Interviewer: The target is a DUF3806 domain-containing protein from Bacillaceae.

Target sequence: MQENWVVYQDDLKVRELKRDEMDEIKQLSELCKGKLNLTDSDDDLKSLDTIKLALGNYRDNEIKDDEVVEIAFEIGSLYGTIIEKEYGWKWMHVEKNDNKGYCVVSEDNKFCCPVHNYIYTILTDIDKSNNVKLLFNMLEVIHKEKANGLYNFIS

Starting minibinder sequence: MKLSEKKENIEPILEIFLKIYQKAKKNGLDMSKVIKLLEEMNEVVLKVKESGKITEEDISKIDFSKQPIEIKKDAKEVIKYLKELK

In silico complex, binder last:
Amino acid sequence: MQENWVVYQDDLKVRELKRDEMDEIKQLSELCKGKLNLTDSDDDLKSLDTIKLALGNYRDNEIKDDEVVEIAFEIGSLYGTIIEKEYGWKWMHVEKNDNKGYCVVSEDNKFCCPVHNYIYTILTDIDKSNNVKLLFNMLEVIHKEKANGLYNFIS
Amino acid sequence: MKLSEKKENIEPILEIFLKIYQKAKKNGLDMSKVIKLLEEMNEVVLKVKESGKITEEDISKIDFSKQPIEIKKDAKEVIKYLKELK
Repeated sequence: MQENWVVYQDDLKVRELKRDEMDEIKQLSELCKGKLNLTDSDDDLKSLDTIKLALGNYRDNEIKDDEVVEIAFEIGSLYGTIIEKEYGWKWMHVEKNDNKGYCVVSEDNKFCCPVHNYIYTILTDIDKSNNVKLLFNMLEVIHKEKANGLYNFIS
Repeated sequence: MKLSEKKENIEPILEIFLKIYQKAKKNGLDMSKVIKLLEEMNEVVLKVKESGKITEEDISKIDFSKQPIEIKKDAKEVIKYLKELK
């Protein structure tokens, strides 16, 4: 039972991204690559290592609150784009009550990773491990677990 | 070893990572220490994925001596699988 990496949430509203939302994700991902000095020739494992180092540095240097949100969207968009490319997952918009955001969702819709919130939590919660490389590999086996319904959150 | 064979050989290791994680949470273990162990083991898995080769030196860097008994057996099982990938 994958009790703590996976959390089921009921009453989710899920939809495909609108064009402007897809464009925003792409713009944030490309901005992040530029800031991290990554190129299209860098493989995804090198990109993930760079993300992990950048998050560690941001945590060590106590960035401002408004910068944290921007960084979370930038890195989360790149991280989710890597997941999309390597695993064939897809970007979706997810809403529960008044809370909304983007997730990368498994092909069978059973699992999703709320990548922006995941990165935000790494940046803001000292007890949250900076485990971006580990989580990335774990998607290979977590998505095969038994699931209660659809859109189970992985983070 | 073919890429597809390496992927199939890595999956059992990742299944043990998941088992370790779940046991650690269930037993109230220090998750920061457990995650560090999983990250050390994952670095070796990543090296297999990148280059197809690992050494005994790579495996020897994994230190589970300070981990609770609840997960030590599983960690030894990961080491056993990793040695088969050398």

Designer: Every structure and outcome here is a computer prediction, with no laboratory measurement behind it.

Interviewer: The first design combines Tyr21Trp and Glu39Tyr. On the binder's first helix, Tyr21 rests against target Asn4 and Trp5. On its second, Glu39 forms a salt bridge with target Lys52 and touches Asn131 and Leu134. What happens?

Designer: The modelled interaction gets much weaker, so the starting binder remains our reference, the design to beat. Trp21 lies against target Met138 and Ile154, while Tyr39 hydrogen-bonds to Lys52. Losing the charge pair may hurt, but either change could be responsible.

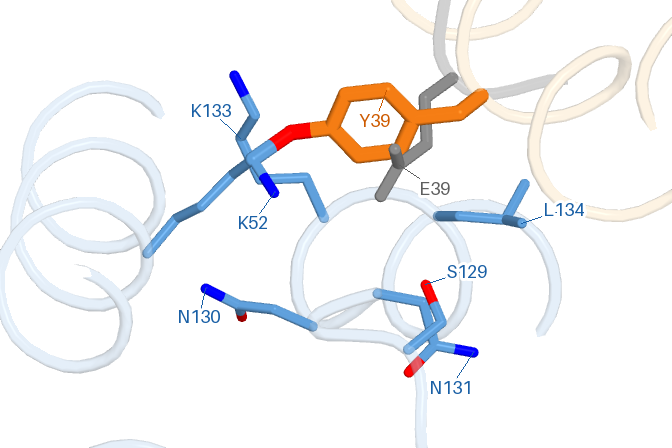
Glu39Tyr, with the old side chain in gray, the new one in orange, and target residues including Lys52, Asn131 and Leu134 in blue. Here and below, any dashes link polar atoms that lie close in one sampled model; only those that persist from model to model count as bonds in the text.

Interviewer: What about reversing two charges with Lys25Glu and Glu39Lys? Lys25, on the first helix, touches target Asn4, and Glu39 pairs with target Lys52.

Designer: This is expected to be a much weaker binder. Its position on the target is too uncertain to describe contacts. Repulsion between Lys39 and target Lys52 is one possible cause.

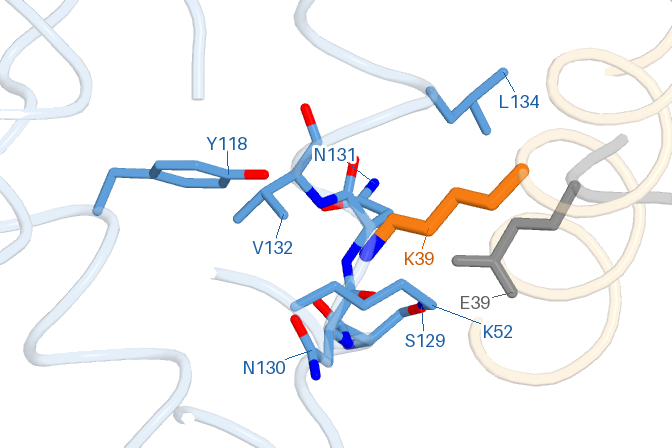
Glu39Lys, overlaid on the reference's pose, near target Lys52, Asn131 and Leu134.

Interviewer: Next come Gln22Glu and Asn42Arg. Gln22, on the first helix, only grazes target Gln2, Glu3 and Glu145. Asn42, on the second, touches target Leu134 and hydrogen-bonds to Asn137 and the Lys133 backbone.

Designer: Predicted binding falls sharply, and no reliable arrangement of the complex emerges. Arginine may be too long for the spot where a short amide makes its hydrogen bonds, although Glu22 could also contribute.

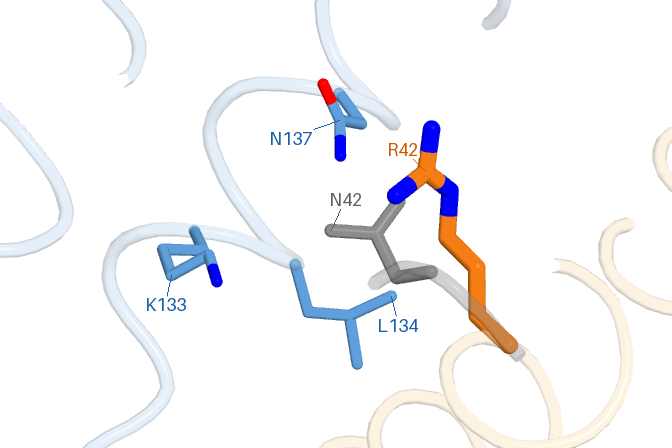
Asn42Arg beside target Lys133, Leu134 and Asn137.

Interviewer: How does Leu18Val fare? This first-helix leucine sits against target Trp5, Met138 and Glu145.

Designer: The modelled interaction gets stronger, and this design becomes the reference. Val18 keeps Met138 and Glu145 but leaves Trp5. Binder Tyr21 and Lys25 also lose their contacts near the target's N-terminus, while binder Glu11 reaches Val141 and binder Glu15 gains a salt bridge to Lys144. The smaller side chain probably lets the first helix settle better against the target helix bearing those residues.

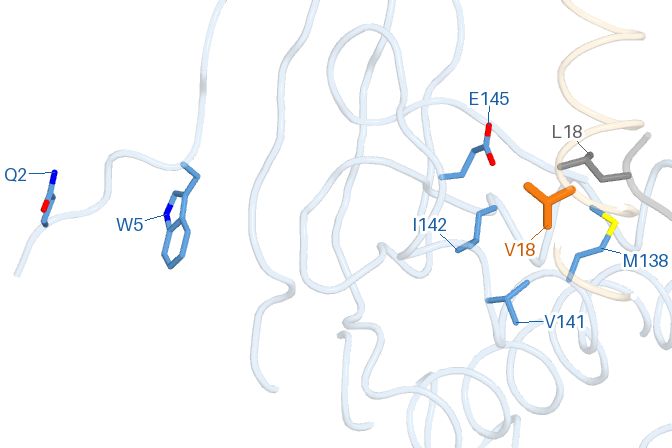
Leu18Val among target Trp5, Met138, Val141 and Glu145.

Interviewer: With Val18 carried forward, what does Phe17Tyr do? The neighbouring Phe17 contacts target Leu134 and Met138.

Designer: It gives a much weaker modelled interaction. Tyrosine keeps both contacts, but binder Glu11 loses target Val141, and binder Lys49 loses its hydrogen bond to Asn137. The added hydroxyl may be costly to bury against two nonpolar side chains.

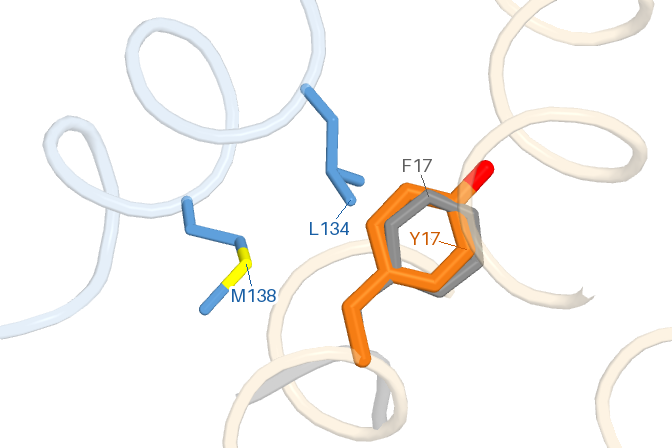
Phe17Tyr against target Leu134 and Met138.

Interviewer: And Lys49Arg? On the second helix, Lys49 hydrogen-bonds to target Asn137 and forms a salt bridge with Glu140.

Designer: That design is expected to be a far weaker binder. Arginine retains both interactions, so the local contacts don't explain it. Farther away, binder Lys25 and Glu39 lose hydrogen bonds to the target's backbone, which may reflect a shift of the whole binder.

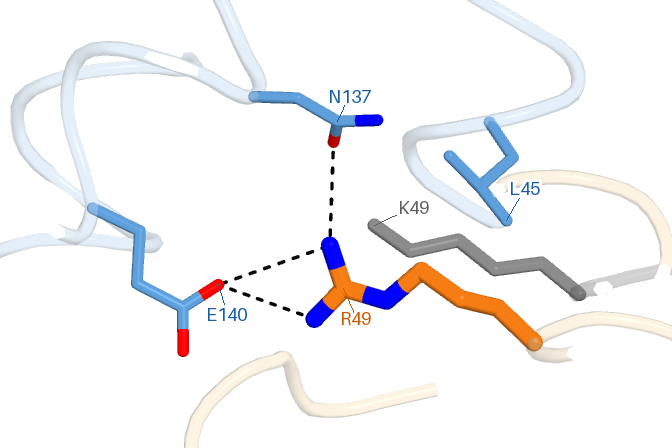
Lys49Arg near target Leu45, Asn137 and Glu140.

Interviewer: Take Leu14Arg with Glu39Leu. Leu14, on the first helix, lies against target Asn137 and Val141. In this reference, Glu39 touches target Leu134 and hydrogen-bonds to Ser129 and the Asn131 backbone.

Designer: The modelled interaction weakens greatly, leaving no dependable placement of the binder. One change puts a charge into a hydrophobic contact and the other removes a hydrogen-bonding group, so either could plausibly do the damage.

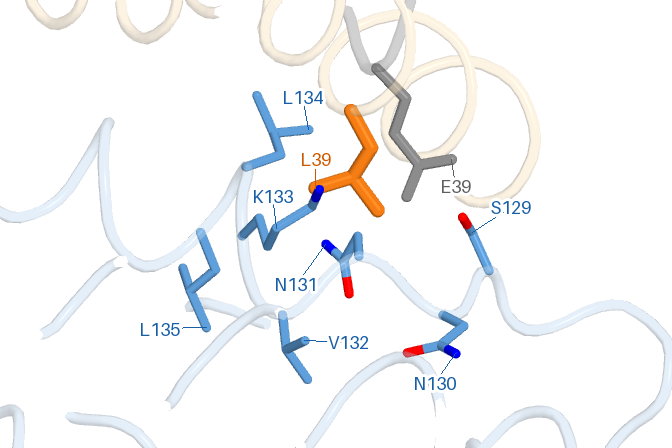
Glu39Leu, overlaid on the reference's pose, near target Ser129, Asn131 and Leu134.

Interviewer: What follows from Tyr21Ile? Tyr21 now touches target Met138 and Ile154 and hydrogen-bonds to the Ser155 backbone.

Designer: A weaker binder is expected. Of those partners, Ile21 keeps only Met138, and binder Lys25 loses its hydrogen bond to the backbone of target Phe153. In this reference, tyrosine's reach and hydroxyl seem to help hold the target's C-terminal end.

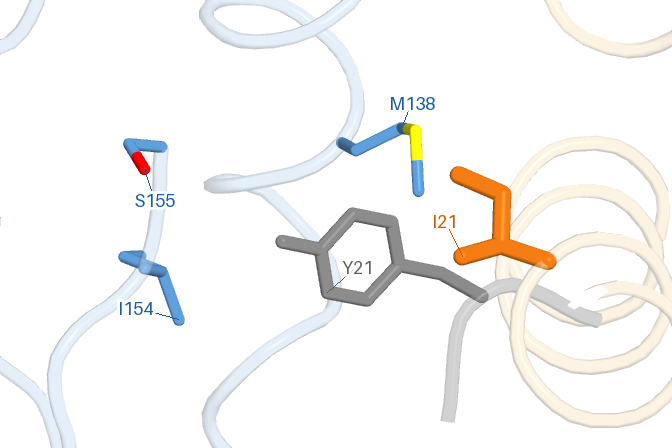
Tyr21Ile with target Met138, Ile154 and Ser155.

Interviewer: Now Gln22Arg and Ile35Phe. Gln22 contacts target Glu145, and Ile35, on the second helix, contacts target Asn131.

Designer: Together they weaken the modelled interaction. Arg22 gains a salt bridge to Glu145 and Phe35 meets target Ser129, but binder Lys25 loses its backbone partner at target Phe153. An exposed salt bridge often adds little, and the bulkier ring may fit poorly, though the two effects can't be separated.

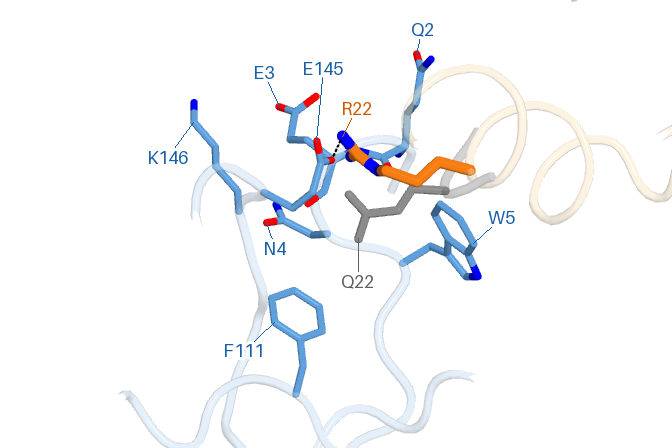
Gln22Arg near target Gln2, Glu3 and Glu145.

Interviewer: How about Glu15Trp with Glu39Thr? Glu15, on the first helix, touches target Val141 and pairs with Lys144, while Glu39 has its hydrogen bonds to target Ser129 and Asn131.

Designer: Binding is predicted to be much weaker. Trp15 lies against target Lys144 and Glu145 but cannot form a salt bridge, and the short Thr39 hardly reaches the target. Giving up polar interactions on both helices is the likely cost.

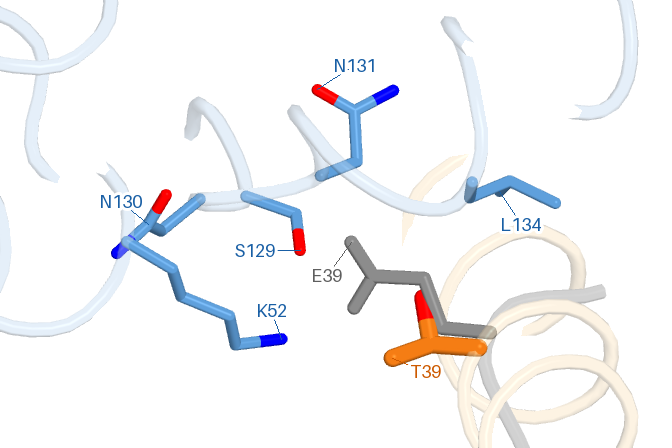
Glu39Thr near target Lys52, Ser129, Asn131 and Leu134.

Interviewer: Consider Phe17Val with Asn42Ile. Phe17 sits against target Leu134 and Met138, and Asn42 touches Leu134 and hydrogen-bonds to target Asn137.

Designer: The modelled interaction is about the same, so the reference stays. Val17 keeps Met138, Ile42 touches Leu134 and Asn137 without the hydrogen bond, and binder Ile35 picks up target Ser129 and Leu134. Hydrophobic contact around Leu134 may make up for what is lost.

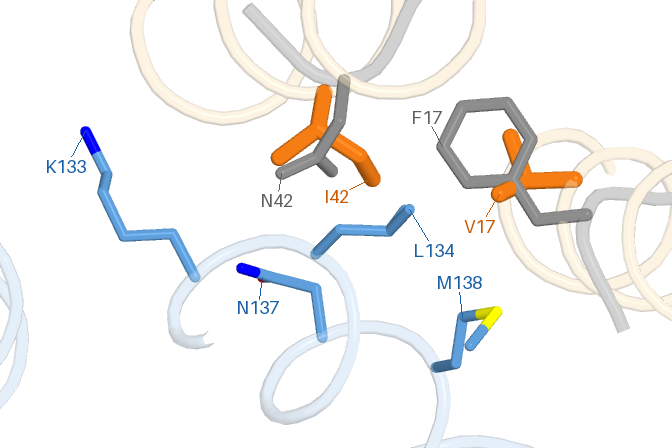
Asn42Ile and Phe17Val with target Lys133, Leu134, Asn137 and Met138.

Interviewer: And Asn42Gln alone, which lengthens the amide side chain facing target Leu134 and Asn137?

Designer: This is expected to be a much weaker binder. Gln42 still hydrogen-bonds to Asn137, but binder Glu39 loses its bond to the target's Asn131 backbone, Glu43 its salt bridge to target Lys133, and Leu14 its contact with target Asn137. The extra length may push neighbours off their partners, which would fit arginine also faring badly here while compact isoleucine is tolerated, each alongside another change.

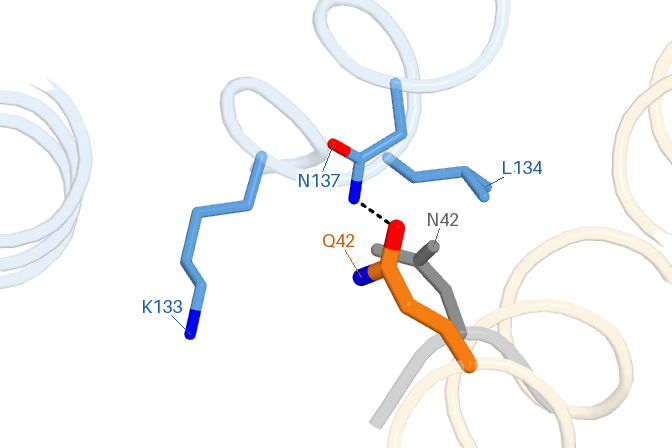
Asn42Gln beside target Lys133, Leu134 and Asn137.

Interviewer: What about Lys19Arg with Leu46Trp? Lys19, on the first helix, has no consistent target contact. Leu46, on the second, touches target Lys133.

Designer: The modelled interaction gets stronger, and both changes enter the reference. Trp46 spreads across target Leu45, Leu48, Asp49, Lys133, Phe136 and Asn137, and hydrogen-bonds to Asp49. Its broad ring appears to fill a largely hydrophobic pocket between target helices while offering its NH to the aspartate. Arg19 still has no steady partner, so tryptophan is the likelier cause, though this design doesn't isolate it.

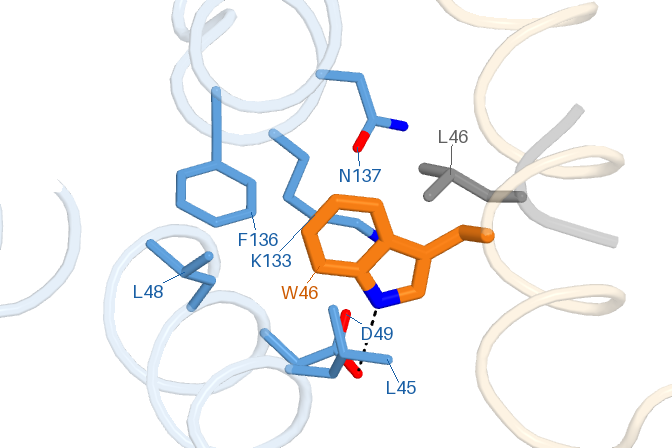
Leu46Trp among target Leu45, Leu48, Asp49, Lys133, Phe136 and Asn137.

Interviewer: On that reference, what does Glu50Lys do? Glu50, on the second helix, touches target Leu45 and sits near the like charge of target Asp49.

Designer: Predicted binding is essentially unchanged, and the change isn't kept. Lys50 retains Leu45 and forms a salt bridge with Asp49. Water may screen these charges enough that neither repulsion nor attraction matters much.

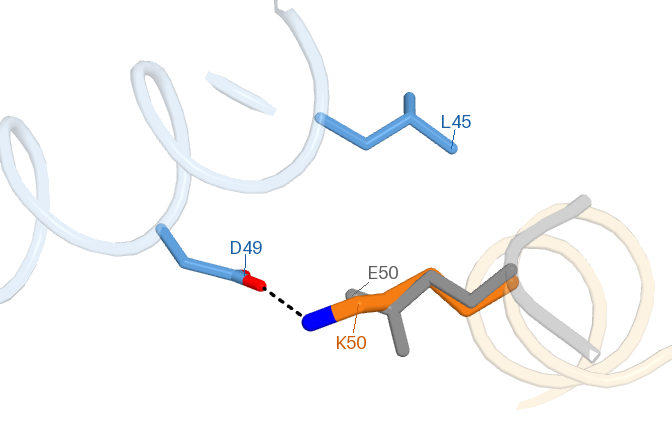
Glu50Lys with target Leu45 and Asp49.

Interviewer: And Ser32Lys, at a second-helix position with no regular contact on the target?

Designer: The modelled interaction holds level, so serine stays. Lys32 reaches target Asp127 and forms a salt bridge, but restraining a flexible side chain at the interface's edge may cost about what the pair gains.

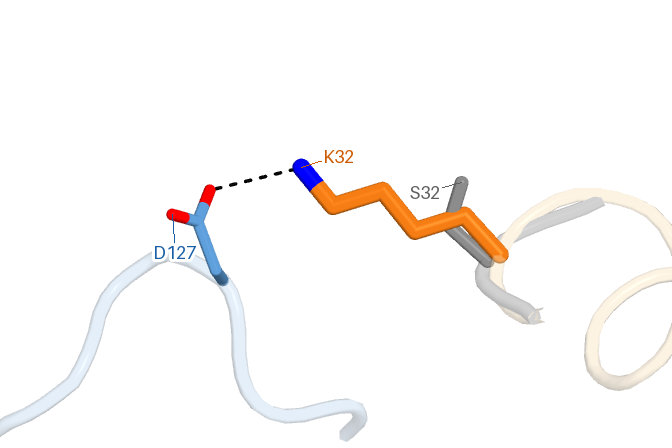
Ser32Lys beside target Asp127.

Interviewer: Next, Glu11Lys comes with Tyr21Ile. Glu11, on the first helix, pairs with target Lys144, and Tyr21 at this stage contacts target Met138.

Designer: This is expected to bind about as well as the reference, which stays. Lys11 lies against target Glu140 and Val141, and Ile21 keeps Met138. Isoleucine may be tolerated this time because Tyr21 no longer holds the target's C-terminal end, although compensation from Lys11 is also possible.

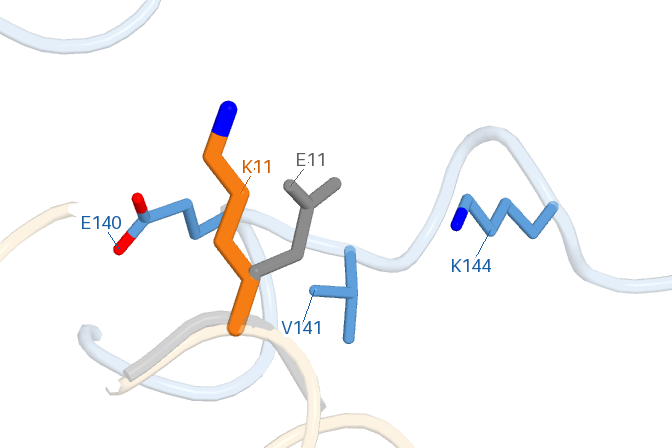
Glu11Lys near target Glu140, Val141 and Lys144.

Interviewer: What happens with Val18Leu and Trp46Leu? Val18 touches target Met138 and Glu145, and Trp46 occupies the pocket by target Leu48 and Phe136.

Designer: The modelled interaction becomes far weaker. Leu46 touches only target Lys133. Leu18 and binder Tyr21 return to target Trp5, and binder Glu15 loses its salt bridge to Lys144. Only Arg19 now differs from the start, so it seems insufficient alone. The individual shares of Val18 and Trp46 in this loss remain unresolved.

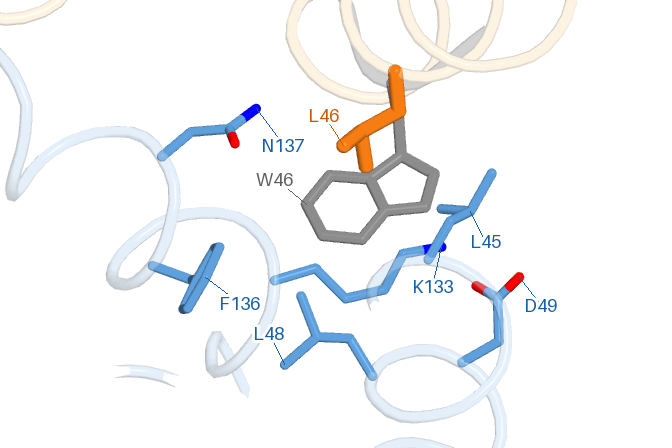
Trp46Leu among target Leu45, Leu48, Asp49, Lys133, Phe136 and Asn137.

Interviewer: How do Lys7Asn and Glu43Leu fare? Lys7, on the first helix, touches target Glu140, and Glu43, on the second, forms a salt bridge with target Lys133.

Designer: There is no appreciable change in predicted binding, and neither is kept. Asn7 has no steady partner and Leu43 only brushes Lys133, while binder Leu3 gains contacts with target Leu45 and Glu86. The old contacts may be dispensable, or the new ones may offset their loss.

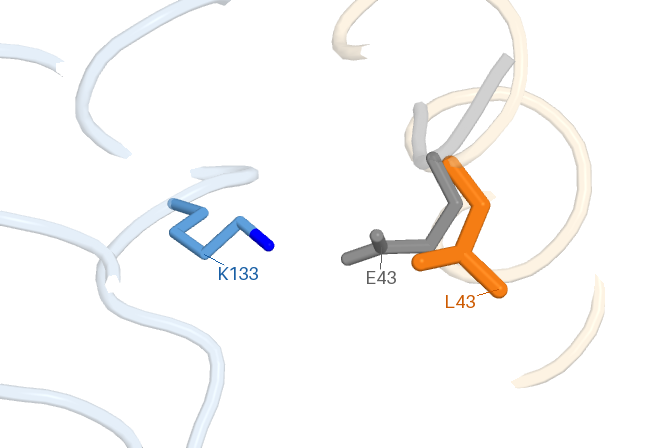
Glu43Leu beside target Lys133.

Interviewer: Which design comes out best overall?

Designer: The one carrying Leu18Val, Lys19Arg and Leu46Trp. It is expected to be a much stronger binder than the start, and its interface is predicted with confidence.

Final sequence: MKLSEKKENIEPILEIFVRIYQKAKKNGLDMSKVIKLLEEMNEVVWKVKESGKITEEDISKIDFSKQPIEIKKDAKEVIKYLKELK

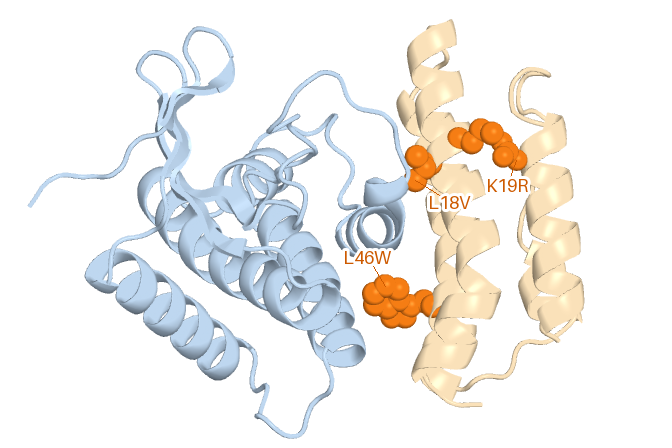
The final complex, with the target in pale blue, the binder in pale orange, and the side chains from Leu18Val, Lys19Arg and Leu46Trp as orange spheres.

Interviewer: So what does this target want from a binder?

Designer: The predictions favor two helices covering the target's surface from Lys133 to Glu145. On the binder's first helix, Leu14, Phe17, Val18 and Tyr21 supply hydrophobic contact with target Leu134, Met138 and Val141. Position 18 does better with valine than leucine, while the need for tyrosine at 21 seems to depend on context. Binder Glu15 borders this patch, pairing with target Lys144.

On the second helix, they favor tryptophan at 46, apparently because it fills the pocket by target Leu45, Leu48 and Phe136 and hydrogen-bonds to Asp49. Position 42 suits a compact side chain such as asparagine, and 49 suits lysine, facing target Asn137 and Glu140. Glutamate is the safest choice at 39, near target Lys52 and Ser129: every design replacing it is predicted to bind much more weakly, though each carries a second change.

The predictions argue against a longer side chain at 42, tyrosine at 17, arginine at 49 and, less certainly, a charge at 14. Extra salt bridges from binder positions 32 and 50 bring no clear computed gain, so a close fit at the centre appears to matter more than added charge pairs at the edge.